Researcher: The target is a DUF2442 domain-containing protein from Bacteroidota: MNLSIVSAKYVAPLKVELHFNDDTVKTIDVGTFIRNHPHPQYNSYLNESKFKKFKIEFGNIVWGKNWDLIFPIDKLYAGVCC

The starting minibinder is: QHYNYRIEIEPSKSGHAHFAINLGESANNYLEKLNPDENGKAAVTVKDAIKALRRLAEAIEKVIKKYEPEDQKLLKKIKDQLLEVAAELQ

Modelled complex:
């Protein structure tokens, strides 16, 4: 099946809830990913105002105009970032 | 039509290769969506796949200097593949 994220919402500090095209719902802990992989590319997303500005593009959730954070959709479907 | 493009992600000795893996595998997720699934439906158009691949290449360009040289080599190889596939699809 071609997985797609149809919507996402902020549900807790550095966590997003993803609604997939098969109606599966998963909550993803992005904060733990960033803390486990600290890097200048990711660290500013610990700021909640910046974190909340995610978008759905081409059926996946992305952060930043440069897509600083993006995760394989099959991992997100399994409930993890990596 | 059936598309067989795939971005090759080389193993890295660096513990900081997670962006390359996440980005390369996300590109492969988009490329797979060009092909009909078990229900006979393709989820993306060729035009949208080209846009996604170019957008991922831009993502690499904007951050590559923040990585160590070994990771920069990995990211450049992925970027070059993204652009090559986008050109072949066009």

Modeller: All structures and outcomes here are computed predictions, with no experimental check.

Researcher: I'm deciding whether to order the binder with Phe19Asp + Asn22Glu + Tyr30Ala. Is it predicted to bind better or worse than the start?

Modeller: Far worse; predicted binding drops and the design cannot be placed reliably. In the binder's first helix, Phe19 rests against target Gln41 and Tyr42, Asn22 against target Pro72, and Tyr30 against target Phe58 and Trp67. Removing two rings while adding two acids probably suits this largely nonpolar surface poorly. The start remains the parent, the design we build on.

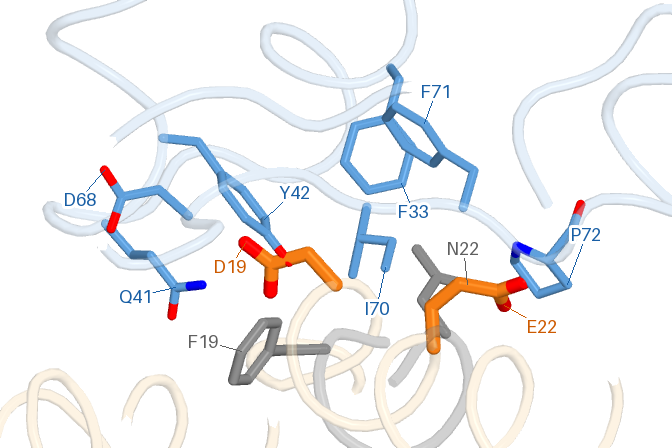
Asn22Glu and Phe19Asp are laid onto the parent's pose, old side chains gray and new ones orange, with target residues including Gln41, Tyr42 and Pro72 in blue. Dashes in these pictures mark polar contacts in a single prediction; some don't hold up in repeat predictions, and the text doesn't count them.

Researcher: How would you rate Asn29Gln + Glu38Lys?

Modeller: Very harmful, the prediction says, with no dependable pose. Binder Asn29 hydrogen-bonds to the backbone of target Ile73, and binder loop residue Glu38 to that of target Met1. A longer amide or a reversed charge could spoil those bonds.

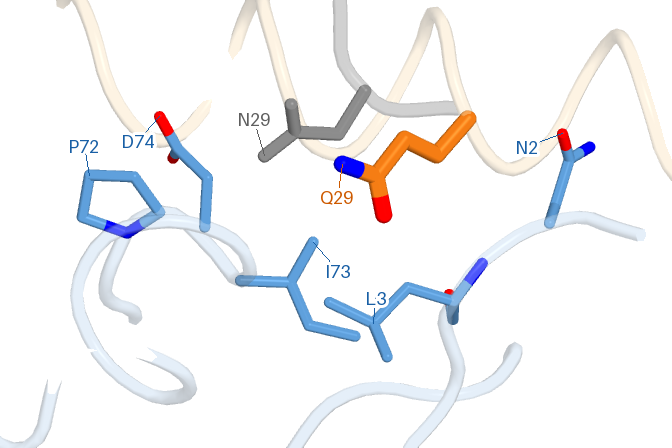
Asn29Gln is shown with target Pro72, Ile73 and Asp74.

Researcher: Does Lys51Arg + Val63Leu + Tyr67Ile sacrifice predicted binding strength?

Modeller: No, modelled strength is about the same, so the parent stays. In the binder's second helix, Arg51 leans more fully on target Phe58, and Leu63 meets target His39 instead of Gln41. Just past that helix, Ile67 loses tyrosine's hydrogen bond to target Gln41, while binder Lys62 gains a salt bridge to target Asp68. Gains and losses may cancel.

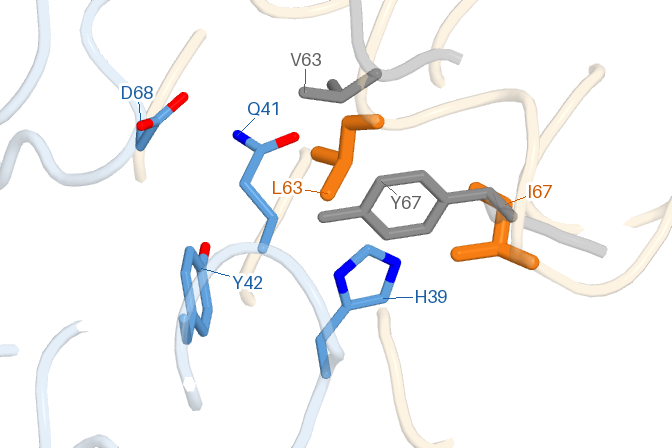
Tyr67Ile and Val63Leu appear with target His39, Gln41 and Asp68.

Researcher: Judge Asn22Ile + Lys62Glu + Lys66Arg: does computed binding drop?

Modeller: Yes, computed binding drops sharply. Binder Ile22 adds contacts with target Phe33, Ile70 and Phe71, but binder position 66 loses its backbone hydrogen bond to target His39. Binder Glu62 still touches target Asn66, though its charge may sit badly near target Asp68. No single swap can be blamed.

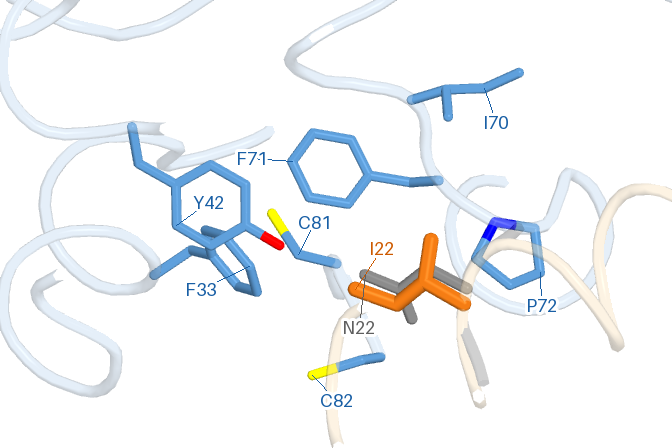
Asn22Ile is drawn among target Phe33, Ile70, Phe71 and Pro72.

Researcher: Is Lys51Trp tolerated without loss of predicted affinity?

Modeller: No, much of the predicted affinity is lost, and the pose becomes uncertain. Binder Lys51 only grazes target Phe58, so that contact explains little. Since flexible arginine is accommodated here, the rigid bulk of tryptophan may be the trouble.

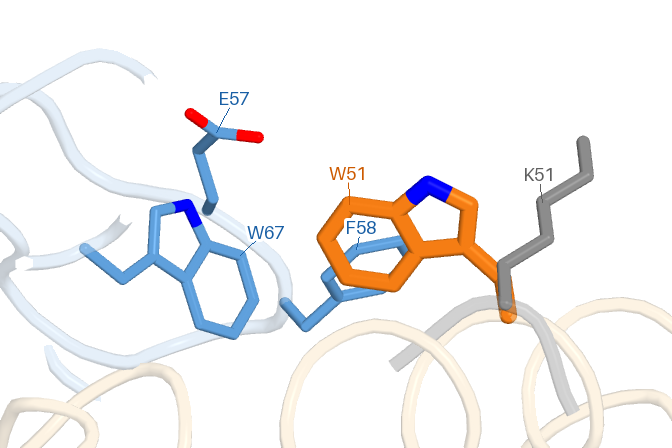
Lys51Trp is overlaid on the parent's pose beside target Glu57, Phe58 and Trp67.

Researcher: If the binder carried Phe19Ser + Ser26Ile, would modelled binding get stronger?

Modeller: No, it is expected to weaken greatly. Binder Ser19 finds hydrogen bonds to target Tyr42 and Ile70, but the ring is gone. Further along the first helix, Ile26 touches target Asn60 and Ile70 while giving up serine's bond to the backbone of target Phe71. The new polar contacts apparently cannot cover the losses.

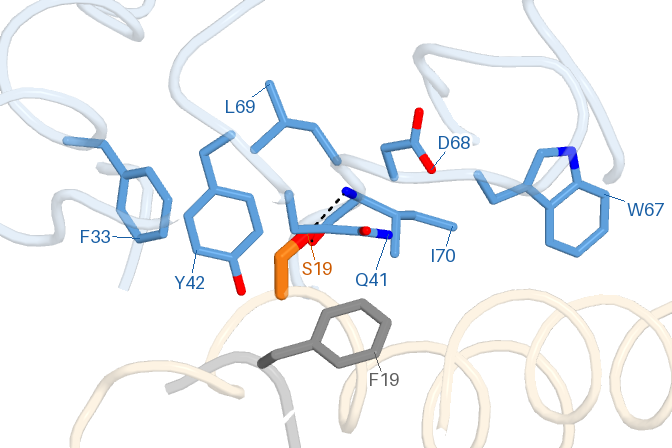
Phe19Ser is shown with target Tyr42, Leu69 and Ile70.

Researcher: Should I expect Tyr30Leu + Asp37Met to bind better or worse than the parent?

Modeller: Much worse, by prediction, with no trustworthy placement. Leucine cannot make binder Tyr30's hydrogen bond to the backbone of target Glu57, and offers no ring to target Phe58 and Trp67. Binder loop residue Asp37 lies against target Met1, so either swap could be responsible.

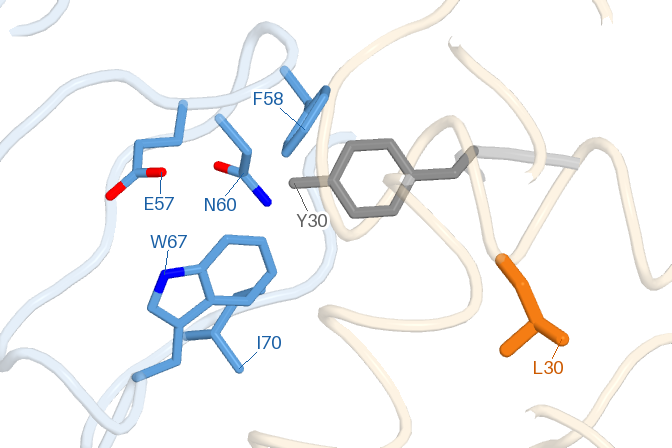
Tyr30Leu is laid onto the parent's pose near target Glu57, Phe58 and Trp67.

Researcher: Rate Glu32Phe + Lys33Arg as a modification.

Modeller: Most likely very harmful; the prediction settles on no clear pose. Late in the binder's first helix, Glu32 only brushes target Asn2, while Lys33 lies against it and hydrogen-bonds to the backbone of target Leu3. Arginine's broad tip may not fit there, or phenylalanine may be left exposed.

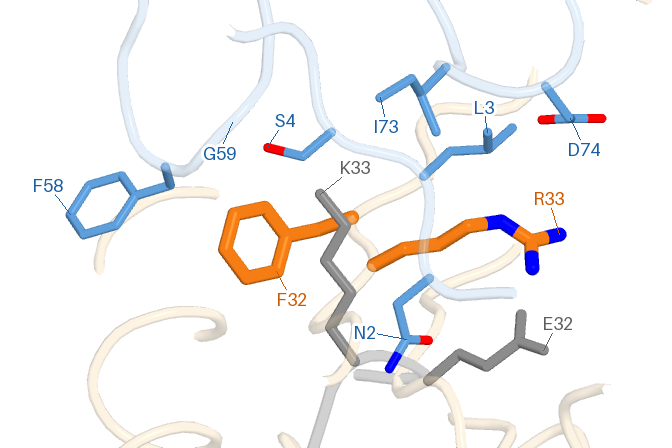
Lys33Arg and Glu32Phe are superimposed on the parent's pose by target Asn2, Leu3 and Ser4.

Researcher: Does Arg55Leu give up modelled binding strength?

Modeller: Yes, a great deal of modelled strength, along with any reliable pose. Arg55, in the binder's second helix, lies along target Trp67 and hydrogen-bonds to the backbone of target Lys65. Leucine has neither the reach nor the charged, hydrogen-bonding tip, which probably explains the loss.

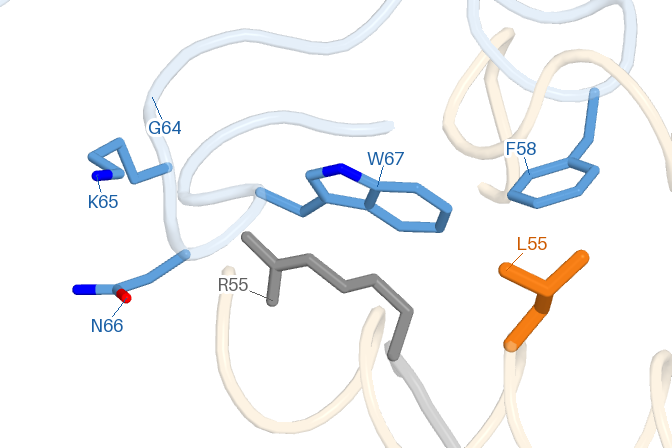
Arg55Leu is set onto the parent's pose beside target Lys65 and Trp67.

Researcher: With Ser26Tyr, does predicted binding drop?

Modeller: No, predicted binding climbs, and this design becomes the parent. Binder Ser26 touches target Ile70 and bonds to the backbone of target Phe71; tyrosine instead reaches target Asn60 and Trp67. Its ring plausibly fills space that serine leaves open. Binder Glu25 also gains a salt bridge to target Lys75, although binder Tyr30 loses its bond to target Glu57.

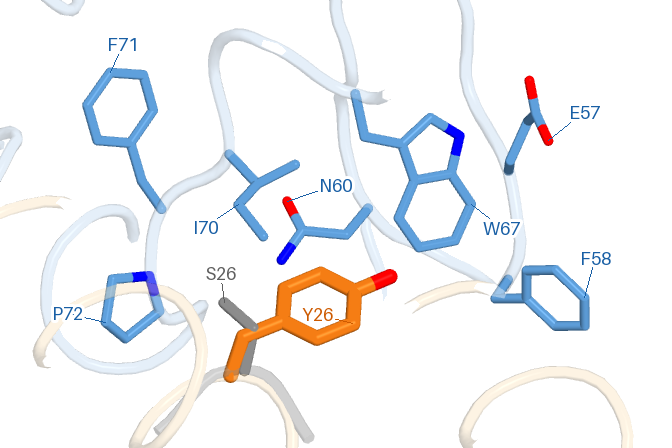
Ser26Tyr appears with target Asn60, Trp67, Ile70 and Phe71.

Researcher: Is Asn22Ser + Lys66Met + Tyr67Gln tolerated without loss of computed affinity?

Modeller: No, computed affinity falls steeply. Binder Ser22 still meets target Pro72, and binder Gln67 keeps a hydrogen bond to target Gln41, but binder positions 66 and 67 both let go of target His39. Binder His18 also parts from target His37 and Tyr42, suggesting that this whole side of the interface loosens.

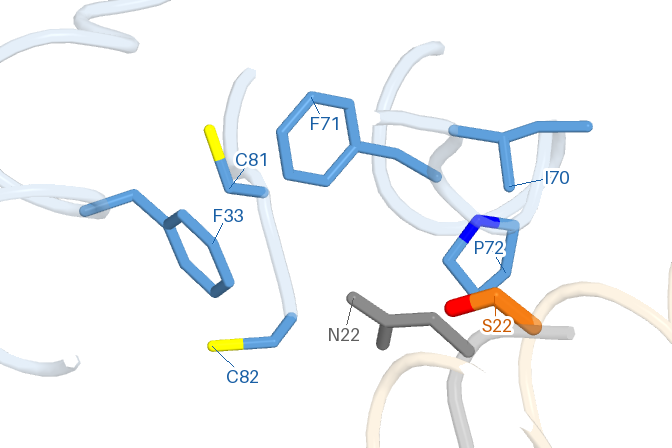
Asn22Ser is drawn with target Ile70, Phe71 and Pro72.

Researcher: Would Phe19Leu alone make predicted binding stronger?

Modeller: No, predicted binding would be far weaker. Binder Phe19 sits against target Gln41 and Ile70 in this parent, whereas leucine only skims target Tyr42, Trp67, Asp68 and Ile70. Hydrophobicity alone seems insufficient; the site appears to favor the size and flat shape of phenylalanine.

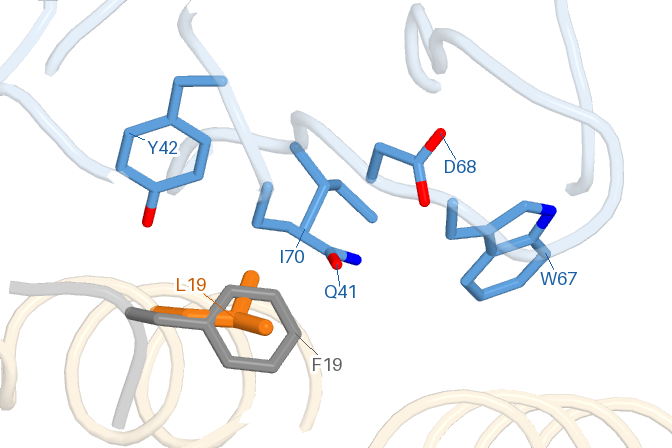
Phe19Leu is shown among target Gln41, Tyr42, Trp67 and Ile70.

Researcher: If I order Tyr30Leu + Asn35Leu + Ala59Ser, should I expect better or worse binding?

Modeller: Neither; it is predicted to be about the same, and the parent stays. Binder Leu30 keeps the contact with target Phe58, binder loop position 35 remains marginal to target Asn2, and second-helix Ser59 adds a hydrogen bond to the backbone of target Asn66. The earlier loss with Tyr30Leu may therefore reflect Asp37Met, or the absence of binder Tyr26 to cover target Trp67.

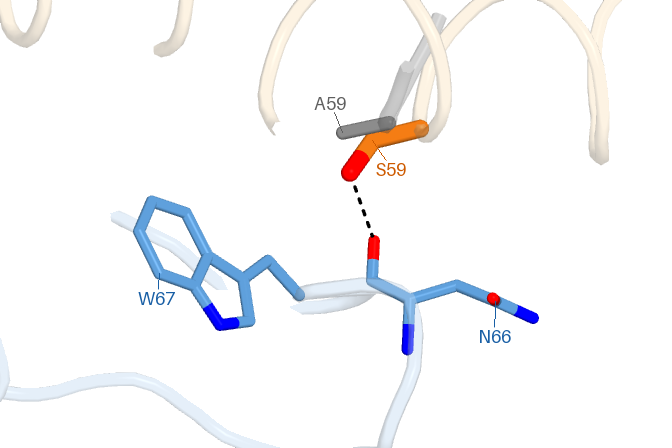
Ala59Ser appears beside target Asn66 and Trp67.

Researcher: How does Phe19Trp + Asn22Leu + Tyr26Thr rate?

Modeller: Very harmful, most likely, going by the prediction. Binder Trp19 bonds to the backbone of target Asp68, and binder Leu22 spreads onto target Phe33, Phe71 and Cys82. But binder Thr26 trades target Asn60 and Trp67 for Ile70, and hydrogen bonds to target His39 and Gln41 disappear. The added bulk may shift the binder out of register.

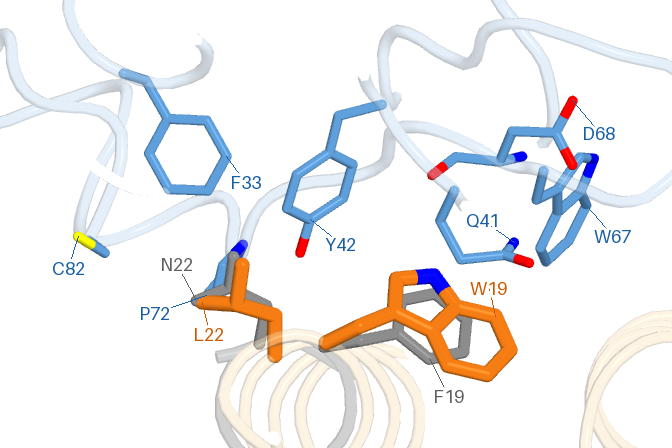
Asn22Leu and Phe19Trp are drawn with target Phe33, Tyr42, Asp68 and Pro72.

Researcher: Does Phe19Tyr + Tyr30Trp + Ala59Tyr sacrifice expected strength?

Modeller: Yes, expected strength falls, though less steeply. Binder Tyr19 gains hydrogen bonds to target Tyr42 and Asn66, binder Trp30 stays on target Phe58, and binder Tyr59 presses on target Asn66 and Trp67. Meanwhile binder Lys51 and Ala52 leave target Phe58, and the salt bridge to target Lys75 breaks. Three enlarged side chains may prop the surfaces apart.

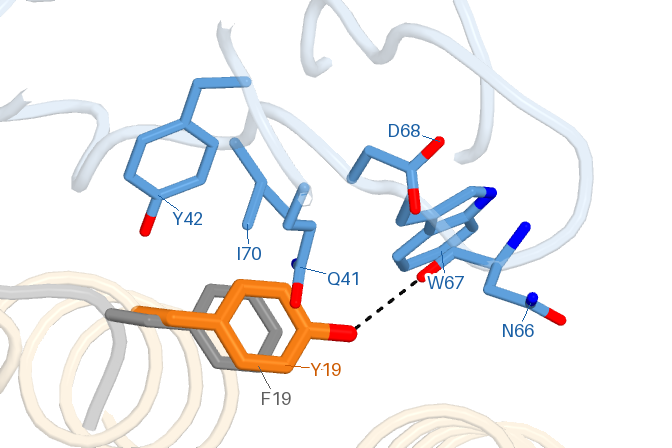
Phe19Tyr is shown with target Gln41, Tyr42, Asn66 and Asp68.

Researcher: Judge Lys33Ile + Lys62Tyr + Lys66Met: does modelled binding drop?

Modeller: Yes, modelled binding drops heavily, leaving the pose unresolved. In the parent, these lysines meet target Asn2 and Leu3, Asn66, and His39, respectively. Isoleucine's side chain cannot hydrogen-bond to target Leu3, and losing three positive charges may also matter, but the effects cannot be separated.

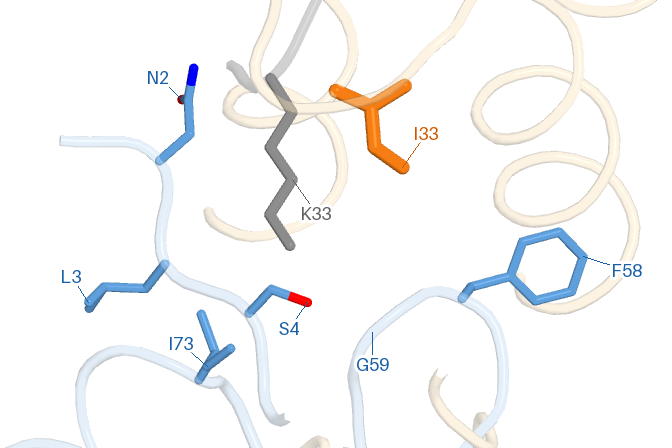
Lys33Ile is overlaid on the parent's pose near target Asn2, Leu3 and Ile73.

Researcher: Is Tyr30Phe + Val63Asn tolerated without loss of predicted affinity?

Modeller: Yes, and predicted affinity even improves, so both swaps join Ser26Tyr in the new parent. Binder Phe30 stays against target Phe58, where tyrosine's hydroxyl no longer has a target partner. Binder Asn63 keeps valine's contact with target Gln41 and adds a hydrogen bond to target Asp68, while binder Asn22 bonds to the backbone of target Ile70. An amide plausibly suits the polar neighbors of position 63, though neither swap is isolated.

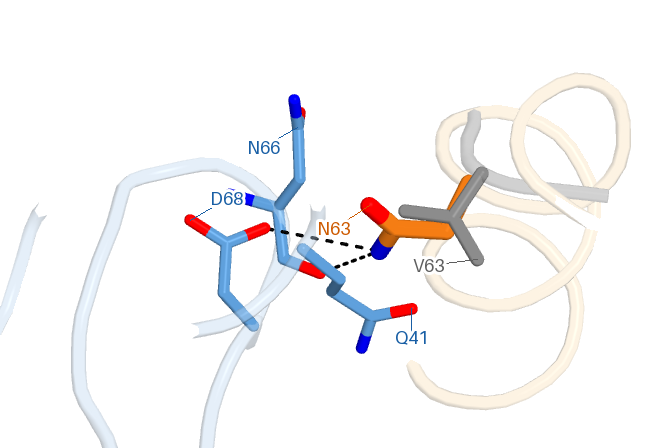
Val63Asn appears with target Gln41, Asn66 and Asp68.

Researcher: If the binder carried Leu23Ile + Tyr26Ser + Ala52Phe, would computed binding get stronger?

Modeller: Yes, computed binding gets stronger, and these swaps are kept. In the binder's second helix, Ala52 touches only target Phe58, whereas phenylalanine spans target Phe58, Trp67 and Ile70. Binder Ile23 eases away from target Ile70, and binder Ser26 makes only glancing contacts. Phe52 may take over Tyr26's job from the other helix, with serine leaving it room, but the gain belongs to the three swaps together.

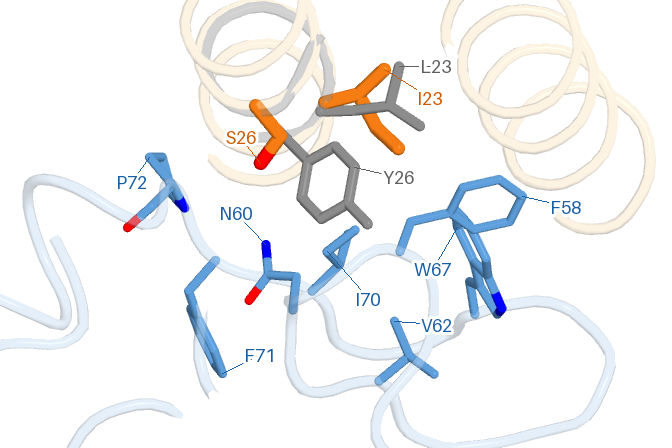
Tyr26Ser and Leu23Ile are drawn with target Phe58, Asn60, Trp67 and Ile70.

Researcher: Which design is best overall?

Modeller: That one, which is predicted to bind far better than the start. With binder position 26 back to serine, it carries Leu23Ile + Tyr30Phe + Ala52Phe + Val63Asn, and its interface is modelled with confidence.

Its sequence is: QHYNYRIEIEPSKSGHAHFAINIGESANNFLEKLNPDENGKAAVTVKDAIKFLRRLAEAIEKNIKKYEPEDQKLLKKIKDQLLEVAAELQ

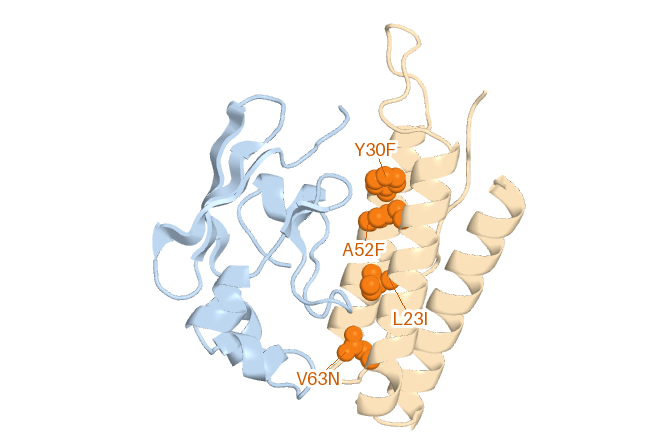
The whole final complex shows the target in pale blue and the binder in pale orange, with side chains that differ from the start as orange spheres.

Researcher: What does this target want from a binder?

Modeller: The predictions favor an aromatic ring against the patch formed by target Phe58, Trp67 and Ile70, supplied by binder Tyr26 or, in the best design, by Phe52 alongside Ser26 and Ile23. Binder position 30 covers target Phe58 with a sizable hydrophobic side chain. Single swaps argue for keeping binder Phe19, beside target Gln41, and binder Arg55, on target Trp67 and Lys65.

Around that core, they favor polar binder side chains: Asn63 for target Asp68, Asn22 and Lys33 for the target backbone, Asn29 for target Ile73 and Asp74, and His18 for target Tyr42. That evidence is softer, coming from combined swaps or contacts alone.

They disfavor tryptophan at binder position 51, leucine at 19 or 55, and enlarging positions 19, 30 and 59 together. Extra contacts in one spot are a poor guide when established ones are lost elsewhere.